# Mutating an antibody Fv against a Shewanella DUF4144 protein

The starting design was an antibody Fv of 233 residues, set by its heavy-chain loops against the C-terminal region of a DUF4144 domain-containing protein from Shewanella. All structures and binding outcomes here came from a structure prediction model, and none was measured.

Target sequence: MDNVHWPAIVQLHLHDELIYINTPQAWQDFLITDAIHLVTEDLLIDSSGQSYSFCQQANQHSLTPSGKLTVSQFIPVVQQFAQLQGHCCSSKLMFTSFEQGFAIIDQLD

Starting design: VH: EVQLQQSGPELVKPGASVKISCKASGYDFFADEINWVKQSHGKSLEWIGDIDLVFDSISYNQKFKARATLTVDKSSSTAYMELRSLTSEDSAVYYCVKWHFKRRRAKLTDVWGTGTTVTVSS VL: DIVMTQSPASLAVSLGQRATISCRASKSLLEDGKNYLHWYQQKPGQPPKLLIYLASNLKSGVPVRFSGSGSGTDFTLNIHPVEEEDVATYYCQHQYENSVTFGSGTKLEIK

Predicted structure:
């Protein structure tokens, strides 16, 4: 269950938001301050390309593996991150690995 | 730990060119932005320009645009700044600098290179 | 082009007293609710070291005796109490998009 490869990105389906979580500590801080509105349609995408959905039971959020992205599927996510952050030229962002994609996210965040 | 190691001191004649290297260690040099700064003998600092690897763009301070060239060799994680047509006014310490502004947290981090002293003498 | 004016150019302060350094910009540095003004310390033979970012935020590991204030065009760095290790030159710096400008510096000495 705690096999998430950090950094990761949270994709908020209902709000069209992407949130960068760079460390396990940042994830814990996010759960305390921002996680009250997480729903089952929201995803966490880790740095290996593994996606997770959220399951809230009692007082705890748990992560359930929900699929694995290809790099080609991850490229639009990174482009959307850049666009939502107000960066121009987001459609030009290209890369060939999840490591590169997360390096771009880290630089632009 | 991210570090920026610069090339050693340069002694050059007026009219010559110098090319300073800045080697990054501790990460892959894929998504980065490297700035260059000049400091004349403990005086104020002047920005020369930056090269942005995320968007493949280069920006120059107008003062240096005609004489400076910024390049990168990604395979060696090394940035370069070339300054041409040197005069005694170019004698200075030159730094490469990585500035990283975290927009969501409103936080600035910086990594400075070791500095390269250039002395222009006739 | 933004012109940054620091004053004084040099300052001699007794140990334990307050040092006050001013930085004035030719244009407002406030963008989207943030003042894009930073303070650096530089000791001889070393690169500059970031002290304060966005006018008033203390960088991690910097002693709390350093503080920054101001908004728009007028900014202040305060050092209280001044210690021997604070002998250095201090620079304000503006950085926004593709524009980077440094102040002329203030040299702090101990009386």
């Amino acid at each position: 269950m705690d096999n998430v490869h950090w950094p990761a990105i949270v994709q908020l389906h209902l709000h069209d938001e992407l949130i960068y979580i760079n460390t396990p500590q940042a994830w814990q801080d996010f759960l305390i301050t921002d996680a009250i509105h997480l729903v089952t349609e929201d995803l966490l995408i880790d740095s290996s390309g593994q996606s997770y959905s959220f399951c809230q039971q009692a007082n705890q959020h748990s992560l359930t593996p929900s699929g694995k992205l290809t790099v080609s599927q991850f490229i639009p996510v990174v482009q959307q991150f850049a666009q939502l952050q107000g960066h121009c030229c987001s459609s030009k962002l290209m890369f060939t690995s999840f490591e590169q994609g997360f390096a771009i996210i880290d630089q632009l965040d | 730990e991210v570090q920026l190691q610069q090339s050693g001191p340069e002694l050059v004649k007026p009219g010559a060119s110098v090319k300073i290297s800045c080697k990054a260690s501790g990460y892959d040099f894929f998504a980065d932005e490297i700035n260059w700064v000049k400091q004349s003998h403990g005086k104020s600092l002047e920005w020369i320009g930056d090269i942005d690897l995320v968007f493949d763009s280069i920006s120059y301070n107008q003062k240096f645009k005609a004489r400076a060239t910024l390049t990168v060799d990604k395979s060696s994680s090394t940035a370069y700044m070339e300054l041409r047509s040197l005069t005694s006014e170019d004698s200075a310490v030159y730094y490469c600098v990585k500035w990283h502004f975290k927009r969501r947290r409103a936080k600035l981090t910086d990594v400075w290179g070791t500095g390269t002293t250039v002395t222009v003498s006739s | 082009d933004i012109v940054m004016t620091q004053s004084p150019a040099s300052l001699a302060v007794s140990l334990g007293q307050r040092a006050t350094i001013s930085c004035r910009a030719s244009k407002s540095l406030l963008e989207d609710g943030k003042n894009y003004l930073h303070w650096y310390q530089q000791k001889p033979g070393q690169p500059p070291k970031l002290l304060i970012y966005l006018a008033s935020n203390l960088k991690s590991g910097v002693p709390v005796r350093f503080s920054g204030s101001g908004s728009g065009t007028d900014f202040t760095l305060n050092i209280h109490p001044v210690e021997e290790e604070d002998v250095a030159t201090y620079y304000c710096q503006h950085q926004y998009e593709n524009s980077v400008t440094f102040g002329s510096g203030t040299k702090l000495e101990i009386k």

Binder residues carry H: for the heavy chain or L: for the light chain, and target residues have no prefix. Numbering is sequential along each chain and follows no antibody scheme.

In CDR-H1, H:F30 lay against F95, Q100 and I104, H:A31 rested on the helical residues A103 and I104, and H:D28 sat near the likewise acidic E99. In CDR-H2, H:V54 met Q107 and L108, while H:F55 nestled among H87, C89, L93 and L108. In CDR-H3, H:H100 leaned on D106 and Q107 and hydrogen-bonded to their backbone, and H:K102 formed a salt bridge with D106. H:R103 hydrogen-bonded to the backbone of Q85 and, main chain to main chain, to the terminal D109.

## Design 1: H:D28L

H:D28L ranked higher than the starting design. The aspartate had held a negative charge close to E99, whereas leucine settled against E99 and Q100. The gain probably came from removing the repulsion, covering the methylene groups of those side chains, or both. This became the working design.

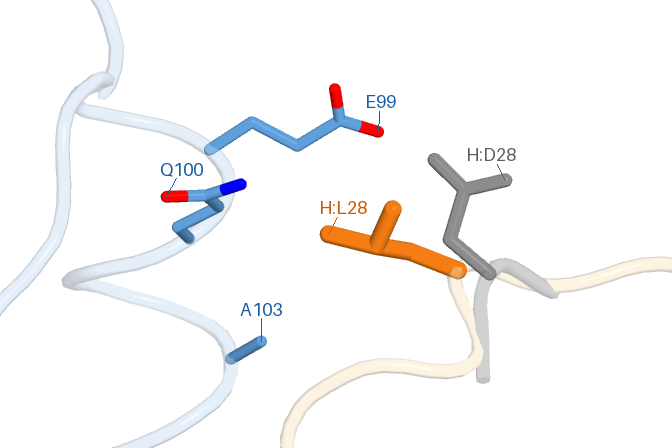
H:D28L beside E99, Q100 and A103, with the old side chain in gray, the new one in orange and target residues in blue. Throughout, dashed lines are the polar contacts of just the one model drawn; the text goes by what most predictions agree on, which may be fewer bonds.

## Design 2: H:A31G

With H:A31G, the Fv was far less likely to bind, by the model. Alanine's methyl group had rested on A103 and I104, and the glycine variant could not be placed reliably. Glycine removes that nonpolar contact and loosens the backbone, either of which may have mattered. Alanine stayed.

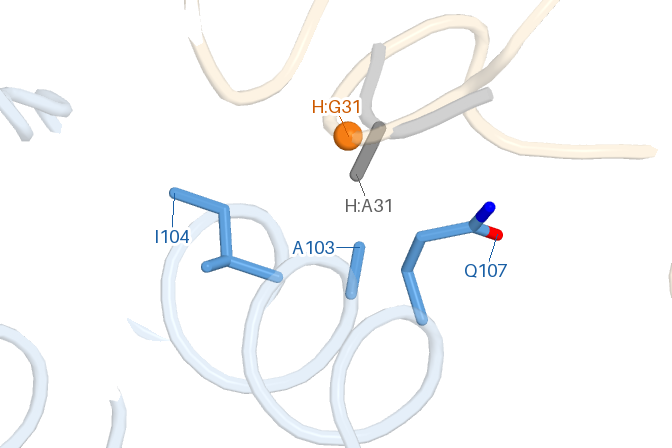
H:A31G with target residues A103, I104 and Q107.

## Design 3: H:A31V/H:H100S

The predicted effect of H:A31V/H:H100S was strongly negative. In the working design, H:A31 met A103 and I104, while H:H100 lay along D106 and Q107 and hydrogen-bonded to the D106 backbone. Enlarging the first and shrinking the second left no trustworthy complex. This design alone could not separate the mutations, and neither was kept.

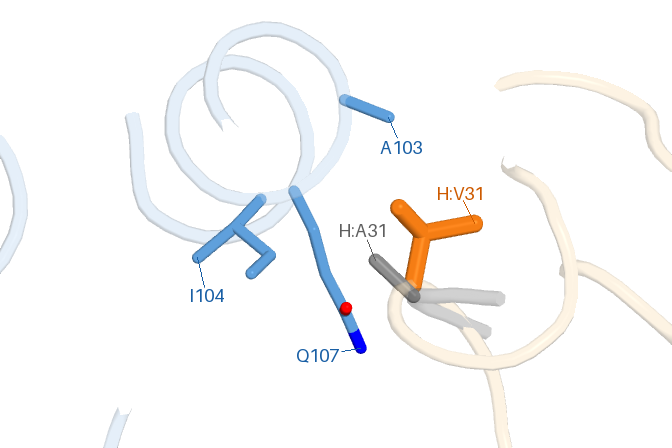
The H:A31V mutation near A103, I104 and Q107.

## Design 4: H:L28F

H:L28F ranked about level with the working design. Phenylalanine preserved leucine's contacts with E99 and Q100 and also reached A103. The position seemed to have room for a ring, but the added surface brought no clear benefit, so leucine remained.

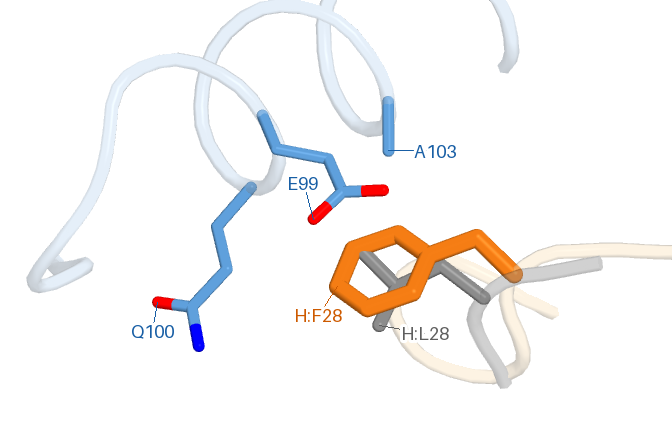
H:L28F alongside E99, Q100 and A103.

## Design 5: H:H100L

H:H100L ranked far lower and was dropped. Histidine had touched D106 and Q107 and hydrogen-bonded to the D106 backbone, but leucine held no consistent contact with the target. Nearby, H:K102 exchanged its salt bridge with D106 for a hydrogen bond to the Q107 backbone. A leucine side chain cannot hydrogen-bond, which suggested that the polar ring had helped position CDR-H3 at the end of the helix.

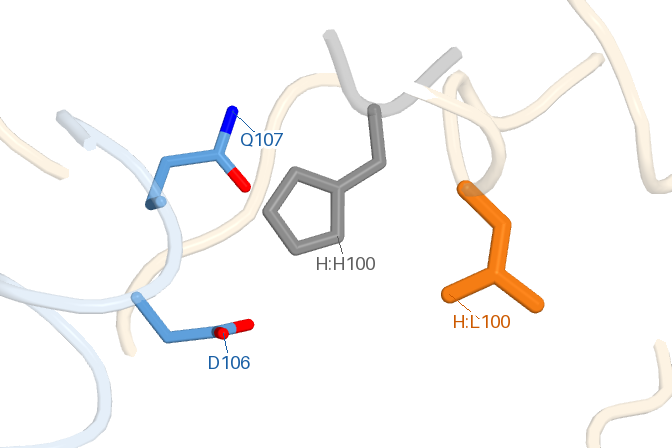
H:H100L with D106 and Q107 of the target.

## Design 6: H:F101N

The predicted effect of H:F101N was roughly neutral. This CDR-H3 phenylalanine had only grazed D109, and asparagine made similarly faint contact with Q107 and D109. The ring apparently contributed little directly to the interface. The working design was unchanged.

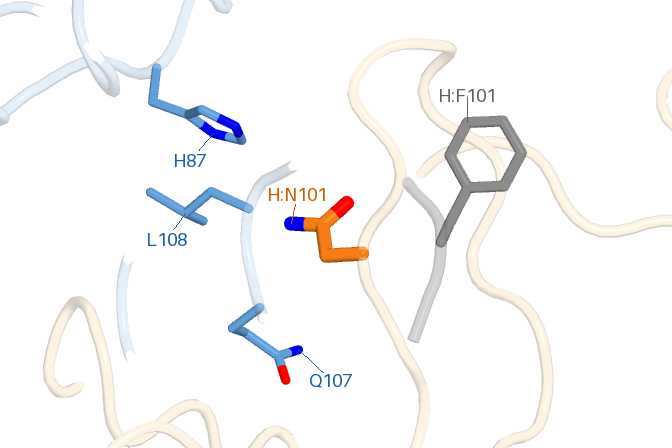
H:F101N near H87, Q107 and L108, with the old binder laid onto the new pose.

## Design 7: H:V54H

By the model, H:V54H made binding much less likely. Valine had fitted against Q107 and L108, and with histidine no dependable arrangement emerged. A larger, more polar ring may have been hard to accommodate at this CDR-H2 contact. Valine was retained.

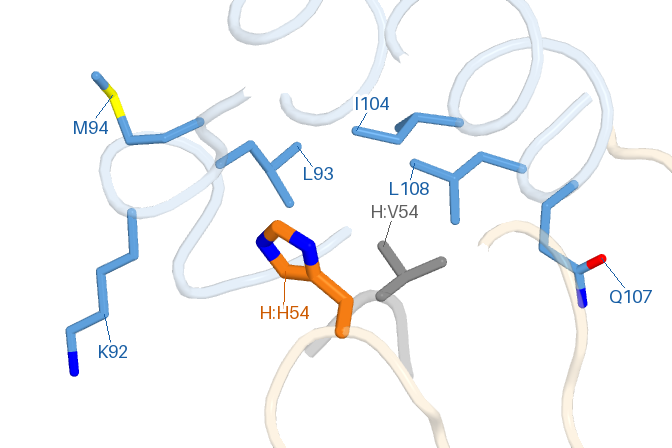
H:V54H superimposed on the earlier design's pose, among K92, L93, M94, I104, Q107 and L108.

## Design 8: H:F101Y

H:F101Y ranked higher and joined H:D28L in the working design. Tyrosine only brushed D109, just as phenylalanine had, so its own contacts did not explain the gain. Elsewhere in the loop, H:R103 acquired a hydrogen bond to H87. The added hydroxyl may therefore have acted indirectly, through the conformation of CDR-H3.

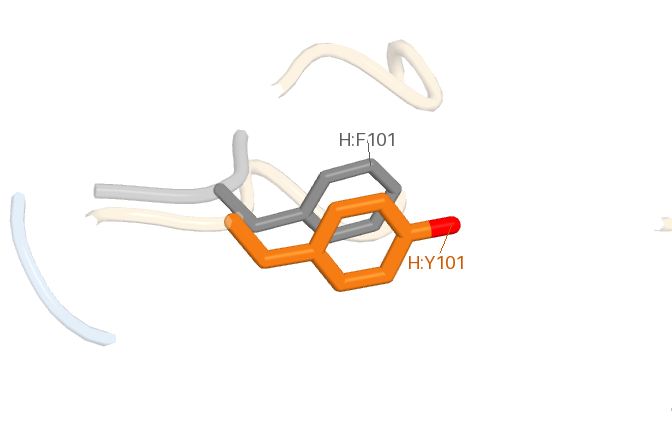
H:F101Y, with no target residue close enough to be drawn.

## Design 9: H:L28V

H:L28V had a negative predicted effect. Leucine had covered E99 and Q100, whereas valine met E99 and A103, and a new hydrogen bond from H:K102 to the D106 backbone did not compensate. Leucine and phenylalanine had both reached Q100, so the shorter, beta-branched valine plausibly lacked useful reach. Leucine kept its place.

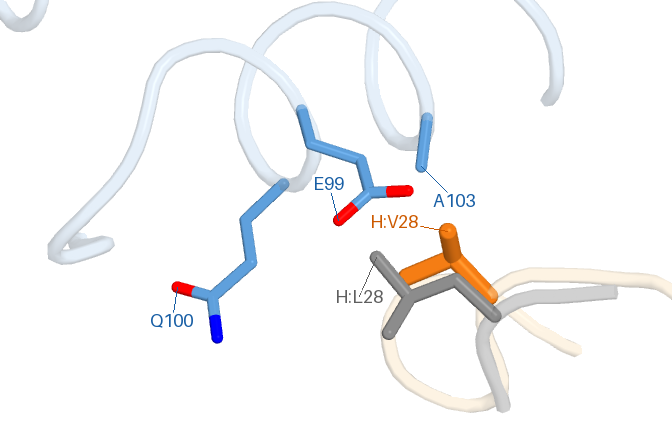
H:L28V next to E99, Q100 and A103.

## Design 10: H:D32T

The design carrying H:D32T ranked far below the working design and was set aside. Aspartate and threonine both made only marginal contact with Q107, leaving the drop unexplained by the interface. The aspartate might have supported the shape of CDR-H1 or its neighboring loops, but that was conjecture.

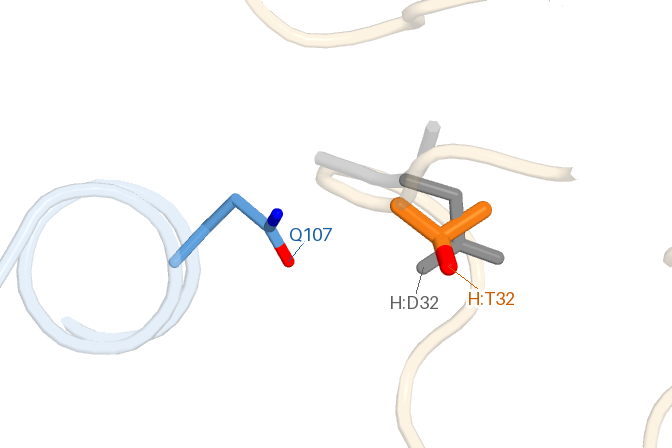
H:D32T and target residue Q107.

## Design 11: H:F55V/H:R104W

H:F55V/H:R104W left the Fv far less likely to bind, by the model. H:F55 had occupied the patch formed by H87, C89, L93 and L108, and in the working design H:R104 made a salt bridge with D109. The variant's placement was too uncertain to read contacts from. Lost nonpolar surface, lost charge or the bulk of tryptophan could each have contributed, and both mutations were discarded.

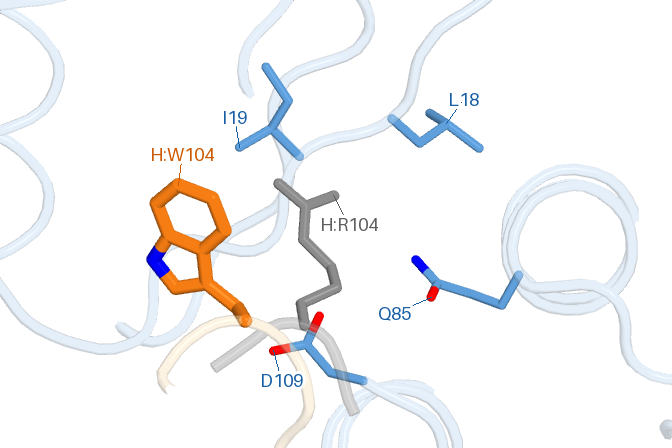
H:R104W overlaid on the earlier design's pose, with L18, I19, Q85 and D109.

## Design 12: H:F55S

H:F55S ranked much lower. The phenyl ring had spanned H87, C89, L93 and L108, and the serine variant found no convincing position on the target. A small hydroxyl side chain was probably a poor substitute on this largely hydrophobic patch. Phenylalanine stayed, its importance now supported by a single mutation.

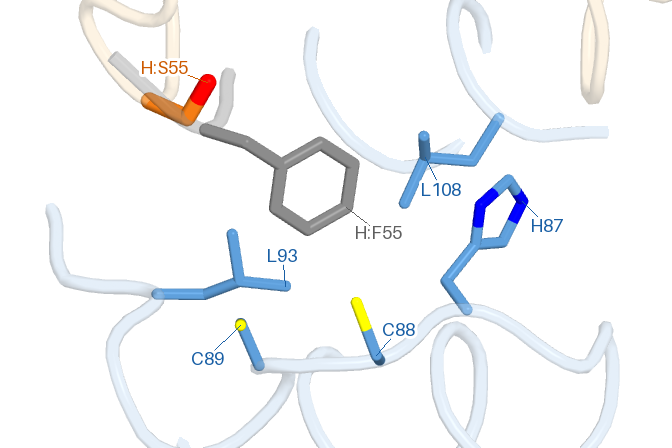
H:F55S placed on the earlier design's pose, beside H87, C88, C89, L93 and L108.

## Design 13: H:A31L

For H:A31L, the predicted effect was large and negative. Alanine had sat against A103 and I104, and leucine yielded no reliable complex. Because leucine is also nonpolar, size was the likelier problem, with the loop lying too near the helix to admit it. The mutation was not carried forward.

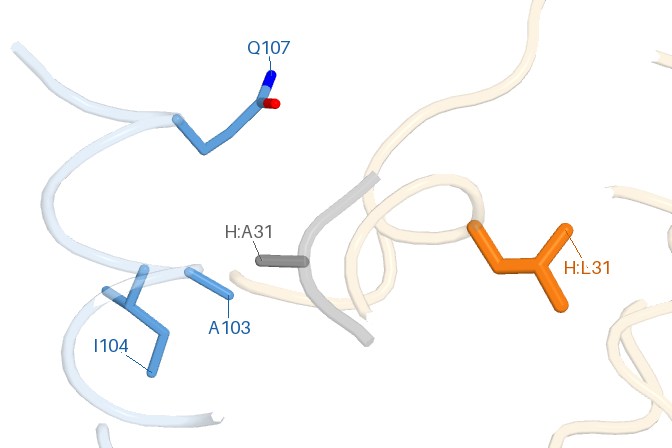
H:A31L laid onto the earlier design's pose, facing A103, I104 and Q107.

## Design 14: H:A31V

On its own, H:A31V ranked far lower and was rejected. Alanine's fit against A103 and I104 gave way to an uncertain docking. Valine could thus have sufficed for the drop in design 3, although the effect of H:H100S remained unknown. Together, glycine, valine and leucine pointed to a space suited to a methyl group and little more.

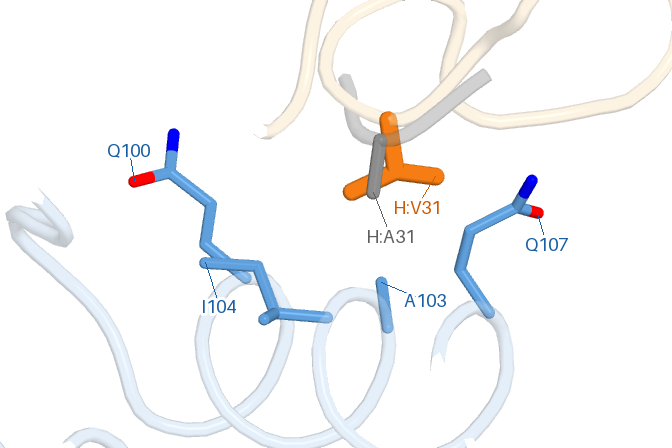
H:A31V with Q100, A103, I104 and Q107.

## Design 15: H:V54F

The model made the H:V54F design much less likely to bind. Valine's contacts with Q107 and L108 were replaced by no well-defined interface. Since both polar histidine and nonpolar phenylalanine fared badly here, bulk or shape seemed a better explanation than polarity. Valine remained.

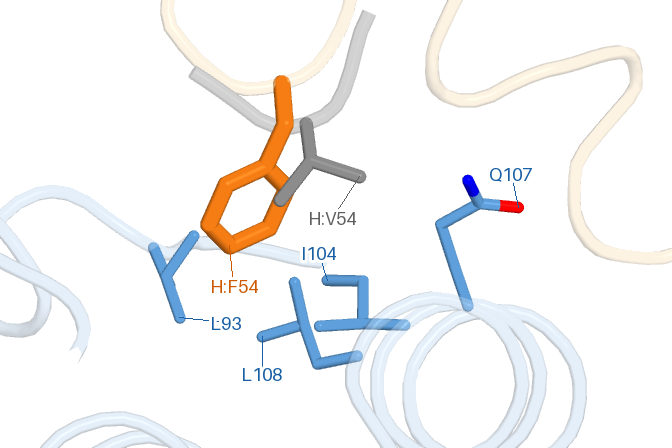
H:V54F superimposed on the earlier design's pose, near L93, I104, Q107 and L108.

## Design 16: H:K102H/H:R104N

The predicted effect of H:K102H/H:R104N was positive, and both mutations entered the working design. H:K102 had by then only skimmed D109, whereas histidine hydrogen-bonded to the D106 backbone. H:N104 gave up arginine's salt bridge with D109 but lay against that residue, hydrogen-bonded to it and to Q85, and also bonded to D109 main chain to main chain.

Neighboring contacts shifted too. H:R105 gained a salt bridge with D106 and a hydrogen bond to its backbone, H:H100 traded its bond to the D106 backbone for one to Q107, and H:R103 lost its bond to H87. Shorter polar side chains may have let the loop fit more closely around the target's terminus, but neither mutation could be credited alone.

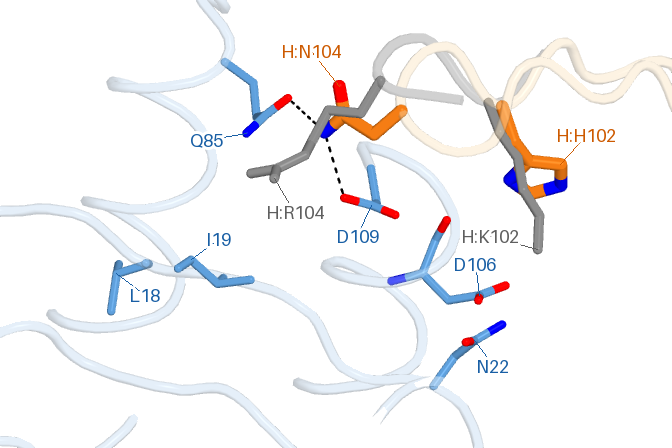
H:K102H/H:R104N with L18, I19, N22, Q85, D106 and D109.

## Design 17: H:R105L

H:R105L ranked lower. Arginine had rested on Y20, hydrogen-bonded to the D106 backbone and formed salt bridges with D106 and D109, while leucine merely grazed N22. H:H102 lost its bond to the D106 backbone and H:N104 its bond to Q85, and H:H100 gave up a bond to Q107 as it returned to D106. The positive charge appeared to suit this acidic site and to help organize the surrounding loop, so arginine was kept.

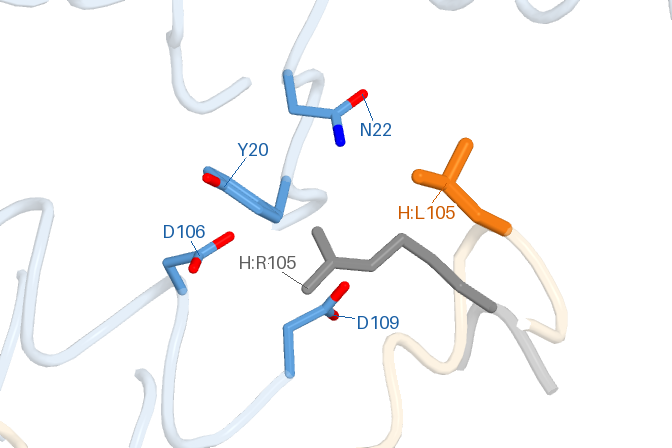
H:R105L among Y20, N22, D106 and D109.

## Final design: H:D28L/H:F101Y/H:K102H/H:R104N

Design 16 was the best overall and ranked far higher than the start. Its interface was predicted with moderate confidence, and its light chain was unchanged.

Final sequence: VH: EVQLQQSGPELVKPGASVKISCKASGYLFFADEINWVKQSHGKSLEWIGDIDLVFDSISYNQKFKARATLTVDKSSSTAYMELRSLTSEDSAVYYCVKWHYHRNRAKLTDVWGTGTTVTVSS VL: DIVMTQSPASLAVSLGQRATISCRASKSLLEDGKNYLHWYQQKPGQPPKLLIYLASNLKSGVPVRFSGSGSGTDFTLNIHPVEEEDVATYYCQHQYENSVTFGSGTKLEIK

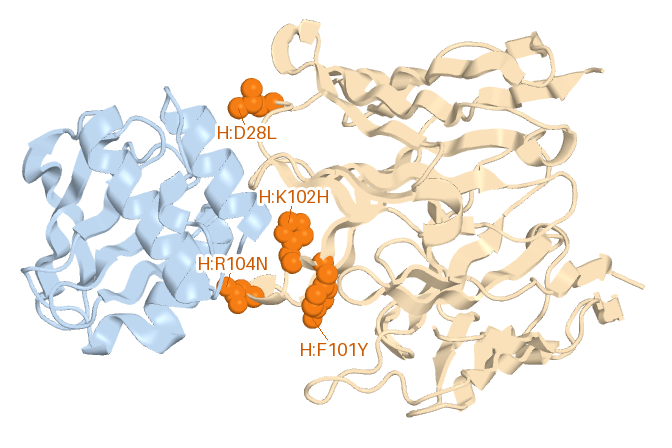
The whole final complex, with the target in pale blue, the binder in pale orange and the side chains that differ from the start as orange spheres.

## What this target wants from a binder

Along the C-terminal helix and the adjoining loop, the predictions favored nonpolar side chains of well-matched size. These were alanine at H:31 against A103 and I104, compact valine at H:54 against Q107 and L108, and phenylalanine at H:55 over H87, C89, L93 and L108. H:F30 contacted F95, Q100 and I104 in both the starting and final designs, though it was never varied. Beside E99, H:28 did best with an uncharged side chain long enough to reach Q100, either leucine or phenylalanine.

Around D106, Q107 and D109, the predictions favored hydrogen bonding and a well-placed positive charge: histidine at H:100, the jointly introduced H:H102 and H:N104, and arginine at H:105, with H:R103 contributing its backbone. Tyrosine at H:101 and aspartate at H:32 were also preferred, despite little direct contact.

The predictions argued against an acid or a short branched residue at H:28, shrinking or enlarging H:A31, rings at H:54, serine at H:55, threonine at H:32, and leucine in place of the polar side chains at H:100 and H:105.